The target was holo-[acyl-carrier-protein] synthase from Streptococcus thermophilus: MIFGHGIDLQEISAVKKAYDRNPRFAKKVLTPKEWERFESLSGERQMSFLAGRWAGKEAFSKAWGTGIGAVGFKDIEILNNDKGAPVVTQSPFEGNVFISISHSGDFVQASVILEKNKR

The starting binder was a 123-residue nanobody: QLQLQESGPGLVKPSETLSLTCTVSGGSNVLRNRFWGWIRQPPGKGLEWIGHIFFSGSASYNPSLENRVTISVDTSKNQFSLKLSSVTAADTAVYYCARVRALRGGDIEIAVRGQGTLVTVSS

The two are predicted to dock like this:
């Protein structure tokens, strides 16, 4: 059963401006493993990565909706599988988490579906 | 199967801090990706939610208690803990640790509960 669905759209240049003003912004969003990936990138790819992870975590929060308590962006972890696709590897949601991240121009969009396990 | 066991002093003096530990058994890294909570039942009353914590350390508390309560987690020991400061006789209750699920709308569901431990606040 689908528990919820969320999407989020981020402007990469706006994310870059937030990062340039306060680089600690990225540490508030990214888990330690995501931070390692972030640091291995540079330029546009680095900001695209940060914007994608922010969009994914916003989409996750929207999919859950109100009432998930003190869940922060560092409680959600999005890495890549062997095929390079984004996967949620850490989540407070007990069920299946599906994510897709797409880029076009200066924009990145994430879509998250939360699915409860059938019993 | 998960088993949860509360431990700590059964008698606490007024104004002191109540401190309990829950040990979770049933696997390595058993706390990962789960919520862990504390619940209490005062004599003759219903269950009262104290708070819960995600294994990463993000905690939420009952607003009536949040000024006095701290929940923490030690994933290396498969333990999580409760500290409730400045106790009075009103804090006398059976305390339970639990694995919990957060539901939509802010409700909490108990998935697995410990046996409970009575804590008495008395001089």
């Amino acid at each position: 059963m689908i528990f919820g669905h969320g999407i989020d759209l981020q402007e990469i240049s706006a994310v870059k401006k937030a990062y340039d003003r306060n680089p600690r912004f990225a540490k508030k969003v990214l888990t330690p493993k995501e931070w390692e990936r972030f640091e291995s990138l540079s330029g546009e790819r680095q900001m695209s990565f940060l914007a994608g992870r922010w969009a994914g975590k916003e989409a996750f929060s929207k999919a859950w909706g109100t009432g998930i308590g003190a869940v922060g962006f560092k409680d959600i972890e999005i890495l890549n599988n062997d095929k390079g696709a984004p996967v949620v590897t850490q989540s407070p949601f007990e069920g299946n988490v599906f994510i897709s991240i797409s880029h076009s121009g200066d924009f990145v969009q994430a879509s998250v579906i939360l699915e409860k396990n059938k019993r | 199967q998960l088993q949860l066991q509360e431990s700590g002093p059964g008698l606490v003096k007024p104004s002191e801090t109540l401190s309990l530990t829950c040990t979770v058994s049933g696997g390595s890294n058993v706390l990962r990706n789960r919520f862990w909570g504390w619940i209490r039942q005062p004599p003759g009353k219903g269950l009262e939610w104290i708070g819960h914590i995600f294994f990463s350390g993000s905690a939420s508390y009952n607003p009536s208690l949040e000024n006095r309560v701290t929940i923490s987690v030690d994933t290396s020991k498969n333990q999580f803990s409760l500290k409730l400061s400045s106790v009075t006789a009103a804090d006398t209750a059976v305390y339970y640790c639990a694995r919990v699920r957060a539901l939509r709308g802010g409700d909490i569901e108990i998935a697995v509960r410990g046996q409970g431990t009575l804590v008495t606040v008395s001089s």

The site included the target's Asp75 on a helix, a strand and loop running from Thr89 to Glu94, and the aromatics Phe3 and Trp64. Numbering is sequential along each chain, with no antibody scheme applied. All structures and binding outcomes here were computed, and none was measured. Each variant was made from the best design so far, called the working design, and compared with it.

S58V changed a CDR2 serine that hydrogen-bonded to the target's Asp75. Introducing it was predicted to lower binding. The variant could not be placed reliably, but valine presumably left the carboxylate without a polar partner.

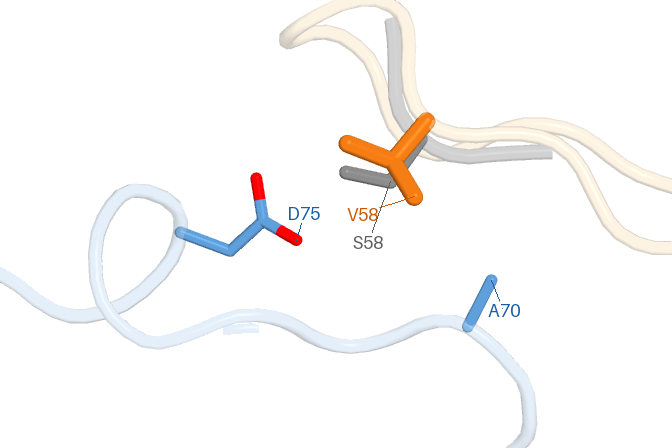
S58V overlaid on the earlier pose, with the old side chain gray, the new one orange, and target Ala70 and Asp75 blue. Dashes in these pictures mark polar contacts in a single prediction; only those that persist from model to model count as bonds in the text.

R104F replaced a CDR3 arginine that lay against the target's Phe3 and hydrogen-bonded to its backbone. This binder underperformed the working design in the prediction. Its pose was uncertain, though a phenyl ring could not have supplied that hydrogen bond.

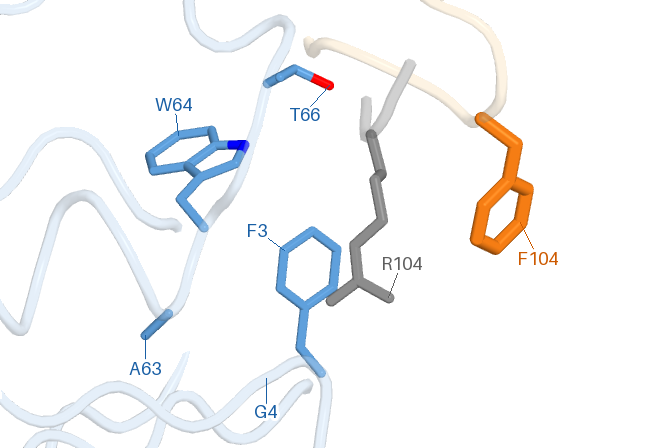
R104F overlaid on the earlier pose, near target Phe3 and Trp64.

R99G changed a CDR3 arginine that formed a salt bridge with the target's Glu94. It left the nanobody a weaker predicted binder. No dependable pose emerged, and either the missing charge pair or a floppier loop could have been responsible.

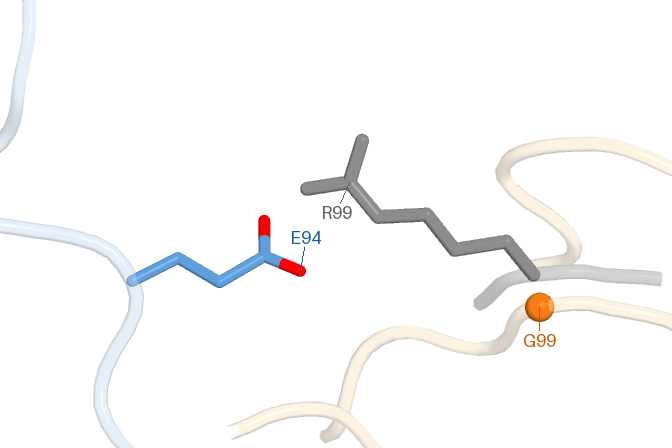
R99G beside target Glu94.

G106H added a side chain where CDR3 only grazed the target's Thr66 and Gly67. Introducing it left predicted binding intact, and the working design stayed as it was. Where the histidine sat was unresolved.

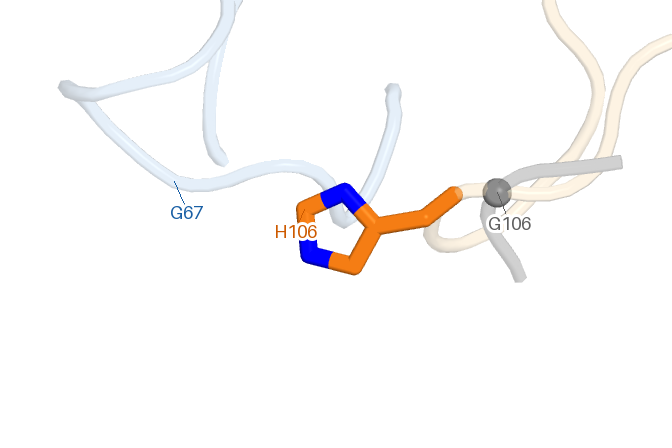
G106H beside target Gly67.

S58K put lysine in place of the serine bonded to the target's Asp75. The variant roughly matched the working design in computed binding and was not kept. Its geometry was uncertain, but positive charge alone apparently offered no gain here.

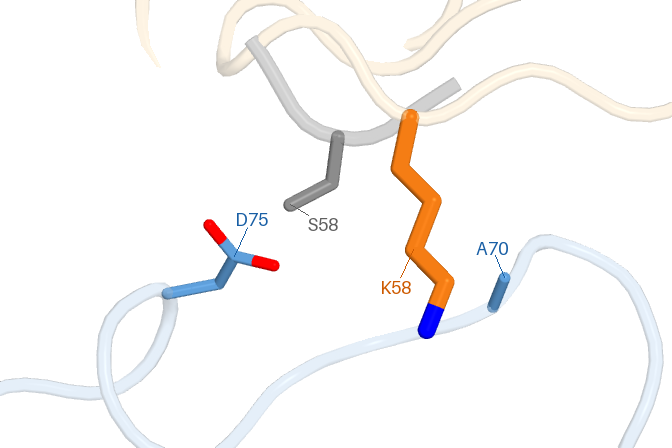
S58K with target Ala70 and Asp75.

F54I replaced a CDR2 ring resting against the target's Asp75, Ser91 and Pro92. The result was a weaker binder in the model, with no trustworthy pose. A flat ring probably covered this surface better than a smaller, branched side chain.

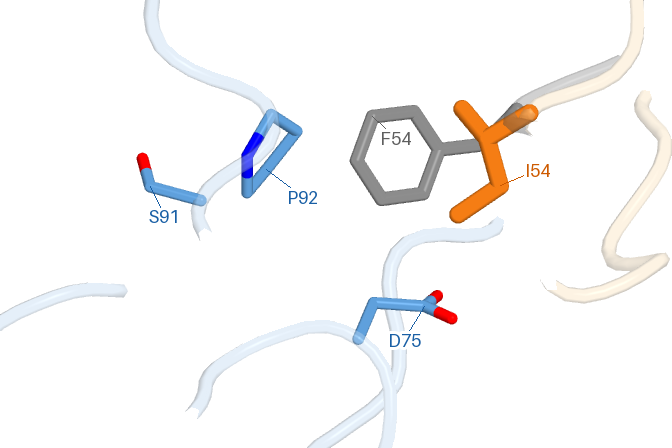
F54I overlaid on the earlier pose, with target Asp75, Ser91 and Pro92.

R32Y changed a CDR1 arginine that hydrogen-bonded to the target's Thr89 backbone. Introducing tyrosine left expected binding about the same, so arginine stayed. The structure was too uncertain to show whether tyrosine made a substitute contact.

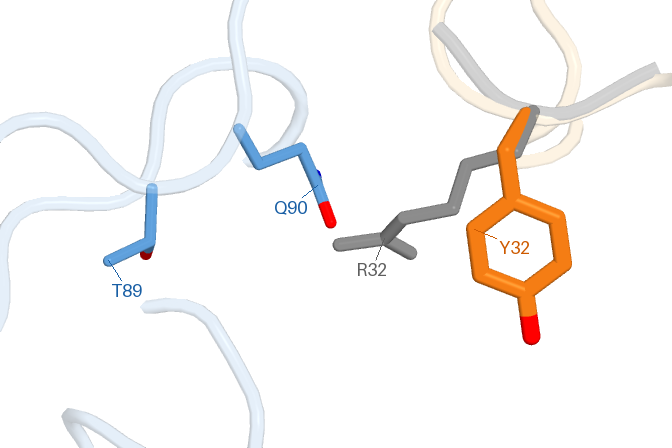
R32Y near target Thr89 and Gln90.

F55I swapped the CDR2 phenylalanine lying against the target's Gln90. This binder was predicted to match the working design and was set aside. Although its placement was unclear, the ring seemed less important here than at position 54.

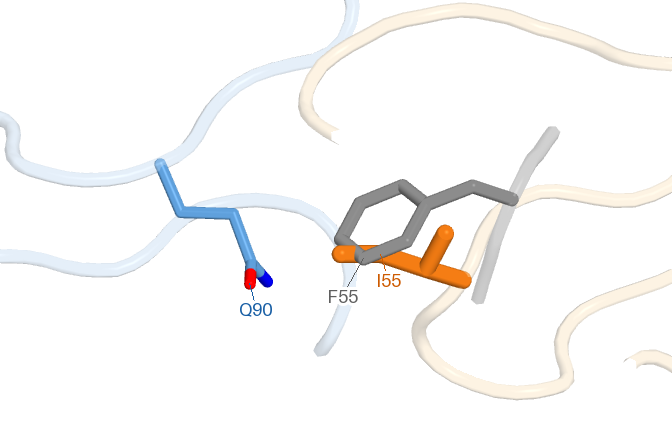
F55I beside target Gln90.

R32N shortened the side chain that reached the target's Thr89 backbone. It gave an about equally good predicted binder and was not adopted. Asn32 made no consistent target contact, suggesting that the arginine's hydrogen bond contributed little.

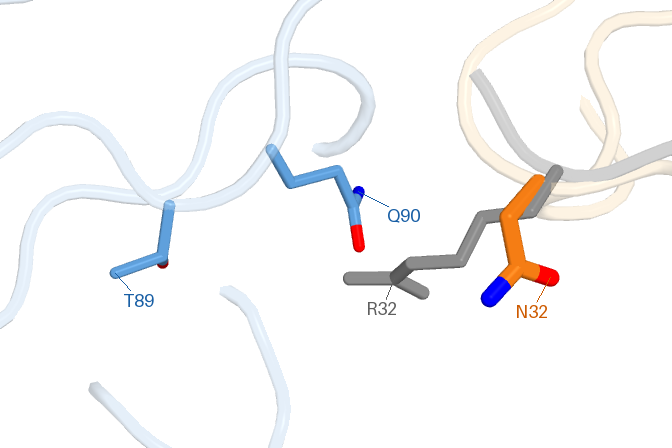
R32N near target Thr89 and Gln90.

S58R exchanged the serine bonded to the target's Asp75 for arginine. Introducing it raised predicted binding greatly, and it entered the working design. Arg58 formed a salt bridge with Asp75, hydrogen-bonded to the target's Ala70 backbone, and lay against Gly72 and Asp75. Elsewhere, binder Asn33 and Phe54 gained contacts with target Ser91 and Gln90, respectively, while binder Ser56 lost its hydrogen bond to Asp75. Arginine's broad guanidinium group can engage a carboxylate and a backbone carbonyl together, which may explain why it helped where lysine had not.

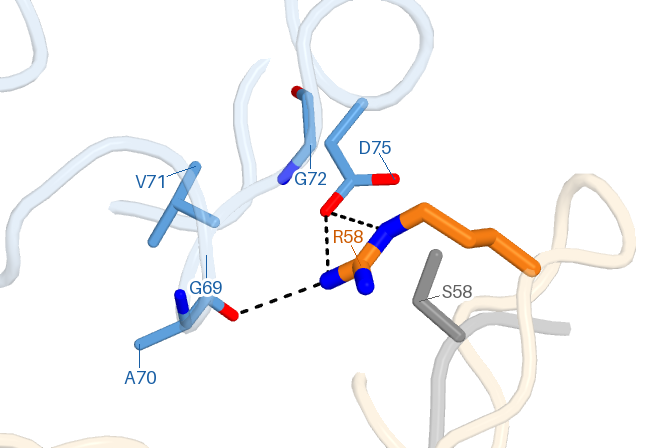
S58R with target Ala70, Gly72 and Asp75.

F35Y added a hydroxyl to the CDR1 ring that sat against the target's Pro92. The variant was predicted to outbind the working design by a wide margin and replaced it. Tyr35 kept the proline contact, touched the target's Asp75, and hydrogen-bonded to both Asp75 and the Ala70 backbone. The likely advantage was gaining polar partners without giving up the ring's packing.

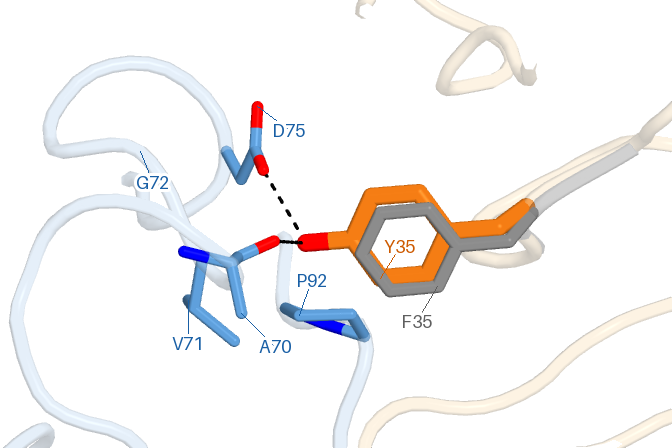
F35Y with target Ala70, Asp75 and Pro92.

S56T added a methyl group to a CDR2 serine that now only brushed the target's Gln90. It left an equally good binder in the model and was not retained. Thr56 stayed just as peripheral. Binder Tyr35 lost its bond to target Ala70, and binder Arg58 its contact with target Gly72, apparently at little cost.

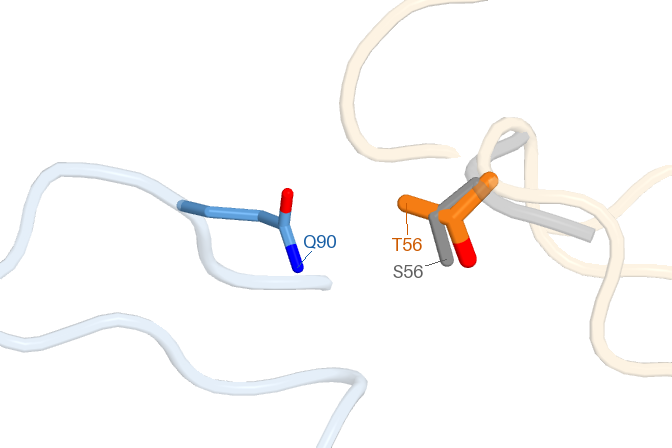
S56T beside target Gln90.

R58S restored serine where arginine engaged the target's Ala70, Gly72 and Asp75. Introducing it lowered computed binding, so Arg58 stayed. Ser58 merely skimmed the target's Lys74 and Asp75, and binder Tyr35 lost its Ala70 bond. Arginine's reach and salt bridge seemed to matter even with the tyrosine present.

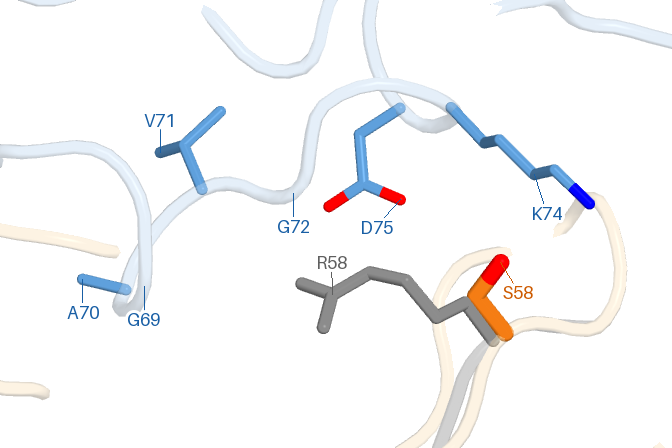
R58S with target Ala70, Gly72, Lys74 and Asp75.

R104Y replaced the arginine that bonded to the target's Phe3 backbone and now rested on both Phe3 and Trp64. This binder fell far short of the working design in predicted binding. Tyr104 contacted the target's Gly65 instead. Both aromatic replacements had fared worse, suggesting that this patch suited a long, flexible hydrogen-bond donor despite its own aromatic character.

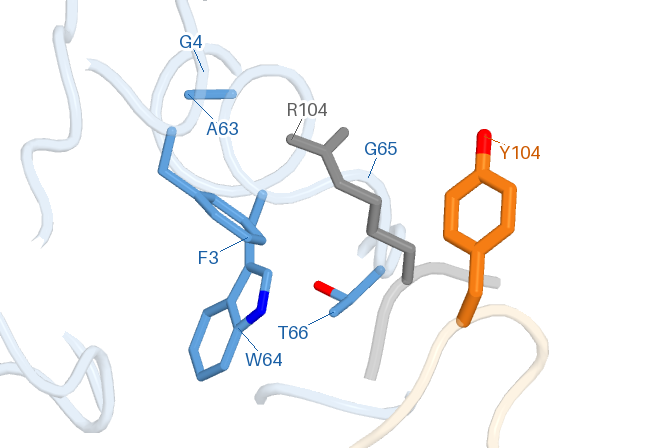
R104Y with target Phe3, Trp64 and Gly65.

R34G removed a CDR1 side chain lying against the target's Glu94. It left a much weaker predicted binder. Gly34 made a backbone-to-backbone hydrogen bond with target Pro92, and binder Phe54 and Arg99 gained packing against target Ser91 and Glu94, respectively. However, binder Asn33 lost its hold on Ser91, and Tyr35 its Ala70 bond. Glycine may have unsettled CDR1 as well as removing a positive charge near Glu94.

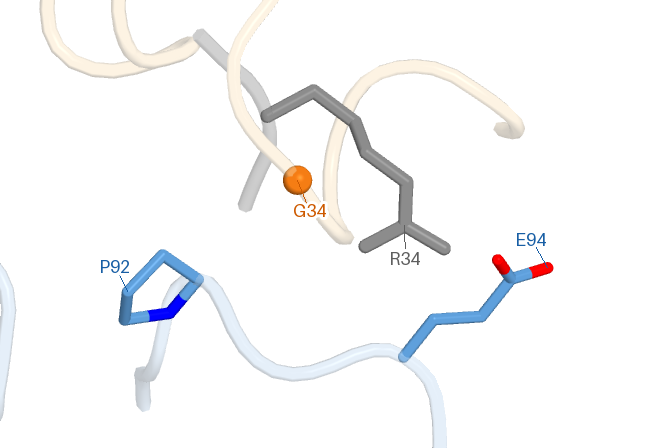
R34G with target Pro92 and Glu94.

N33G changed the CDR1 asparagine that touched the target's Ser91 and hydrogen-bonded to its backbone. Introducing it sharply reduced modelled binding. Gly33 hardly reached Ser91 or Pro92, and binder Arg32, Arg34 and Tyr35 lost interactions with target Thr89, Glu94 and Ala70, respectively. Asn33 probably helped position the surrounding loop.

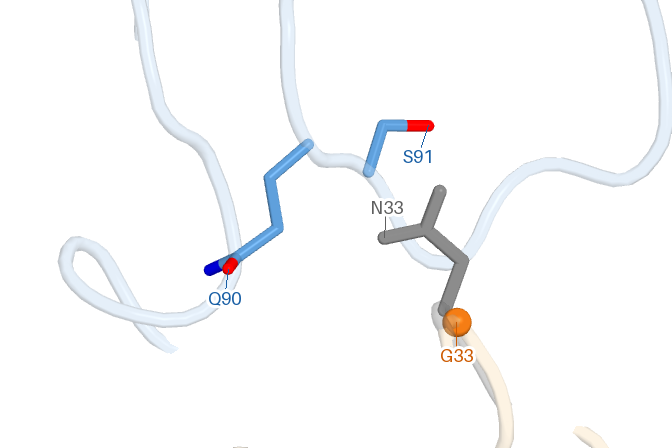
N33G near target Gln90 and Ser91.

I108F replaced a CDR3 isoleucine that had no persistent target contact. The variant was predicted to outbind the working design, and the mutation was kept. Phe108 settled against target Ala70 and binder Arg101 gained packing against target Glu94, while Tyr35 lost its Ala70 bond. The larger ring plausibly covered a small nonpolar surface that isoleucine could not reach.

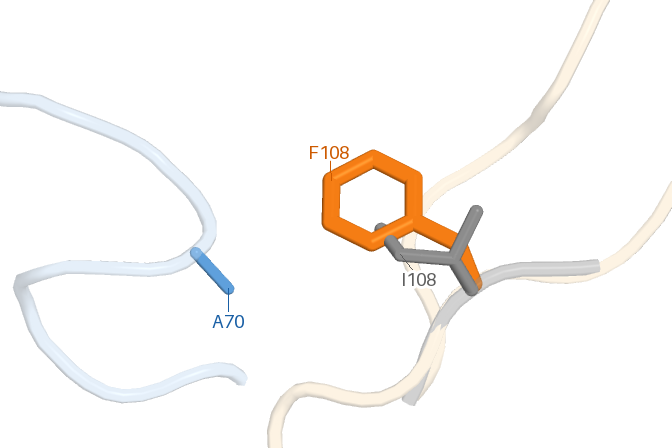
I108F beside target Ala70.

The best design overall carried F35Y, S58R and I108F, with a confidently modelled interface and far better predicted binding than the start: QLQLQESGPGLVKPSETLSLTCTVSGGSNVLRNRYWGWIRQPPGKGLEWIGHIFFSGRASYNPSLENRVTISVDTSKNQFSLKLSSVTAADTAVYYCARVRALRGGDFEIAVRGQGTLVTVSS

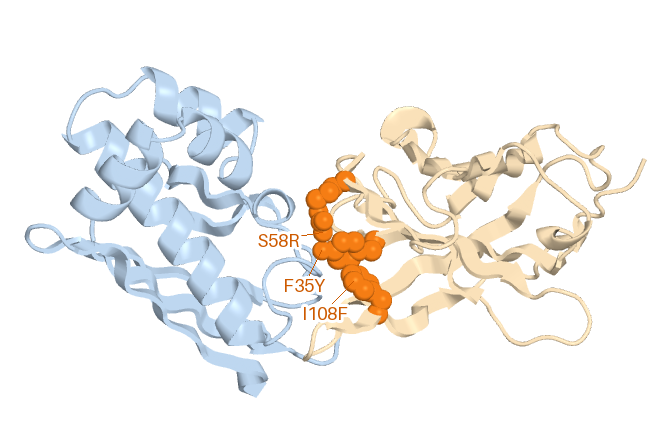
The final complex, with the target pale blue, the binder pale orange, and the side chains changed by F35Y, S58R and I108F as orange spheres.

For this target, the predictions favored engaging Asp75 from two binder positions: arginine at 58 for a salt bridge, and tyrosine at 35 for a hydrogen bond plus packing against target Pro92. Target Ala70 offered its backbone to Arg58 and a packing surface to Phe108, whereas its bond to Tyr35 looked dispensable. The predictions also favored a ring at binder position 54, Asn33 against target Ser91, Arg34 and Arg99 beside target Glu94, and Arg104 across target Phe3 and Trp64.

Binder positions 32, 55, 56 and 106 tolerated the mutations tried without gaining from them. The changes to avoid, by these predictions, were glycine at 33, 34 or 99, isoleucine at 54, a short side chain at 58, and phenylalanine or tyrosine at 104.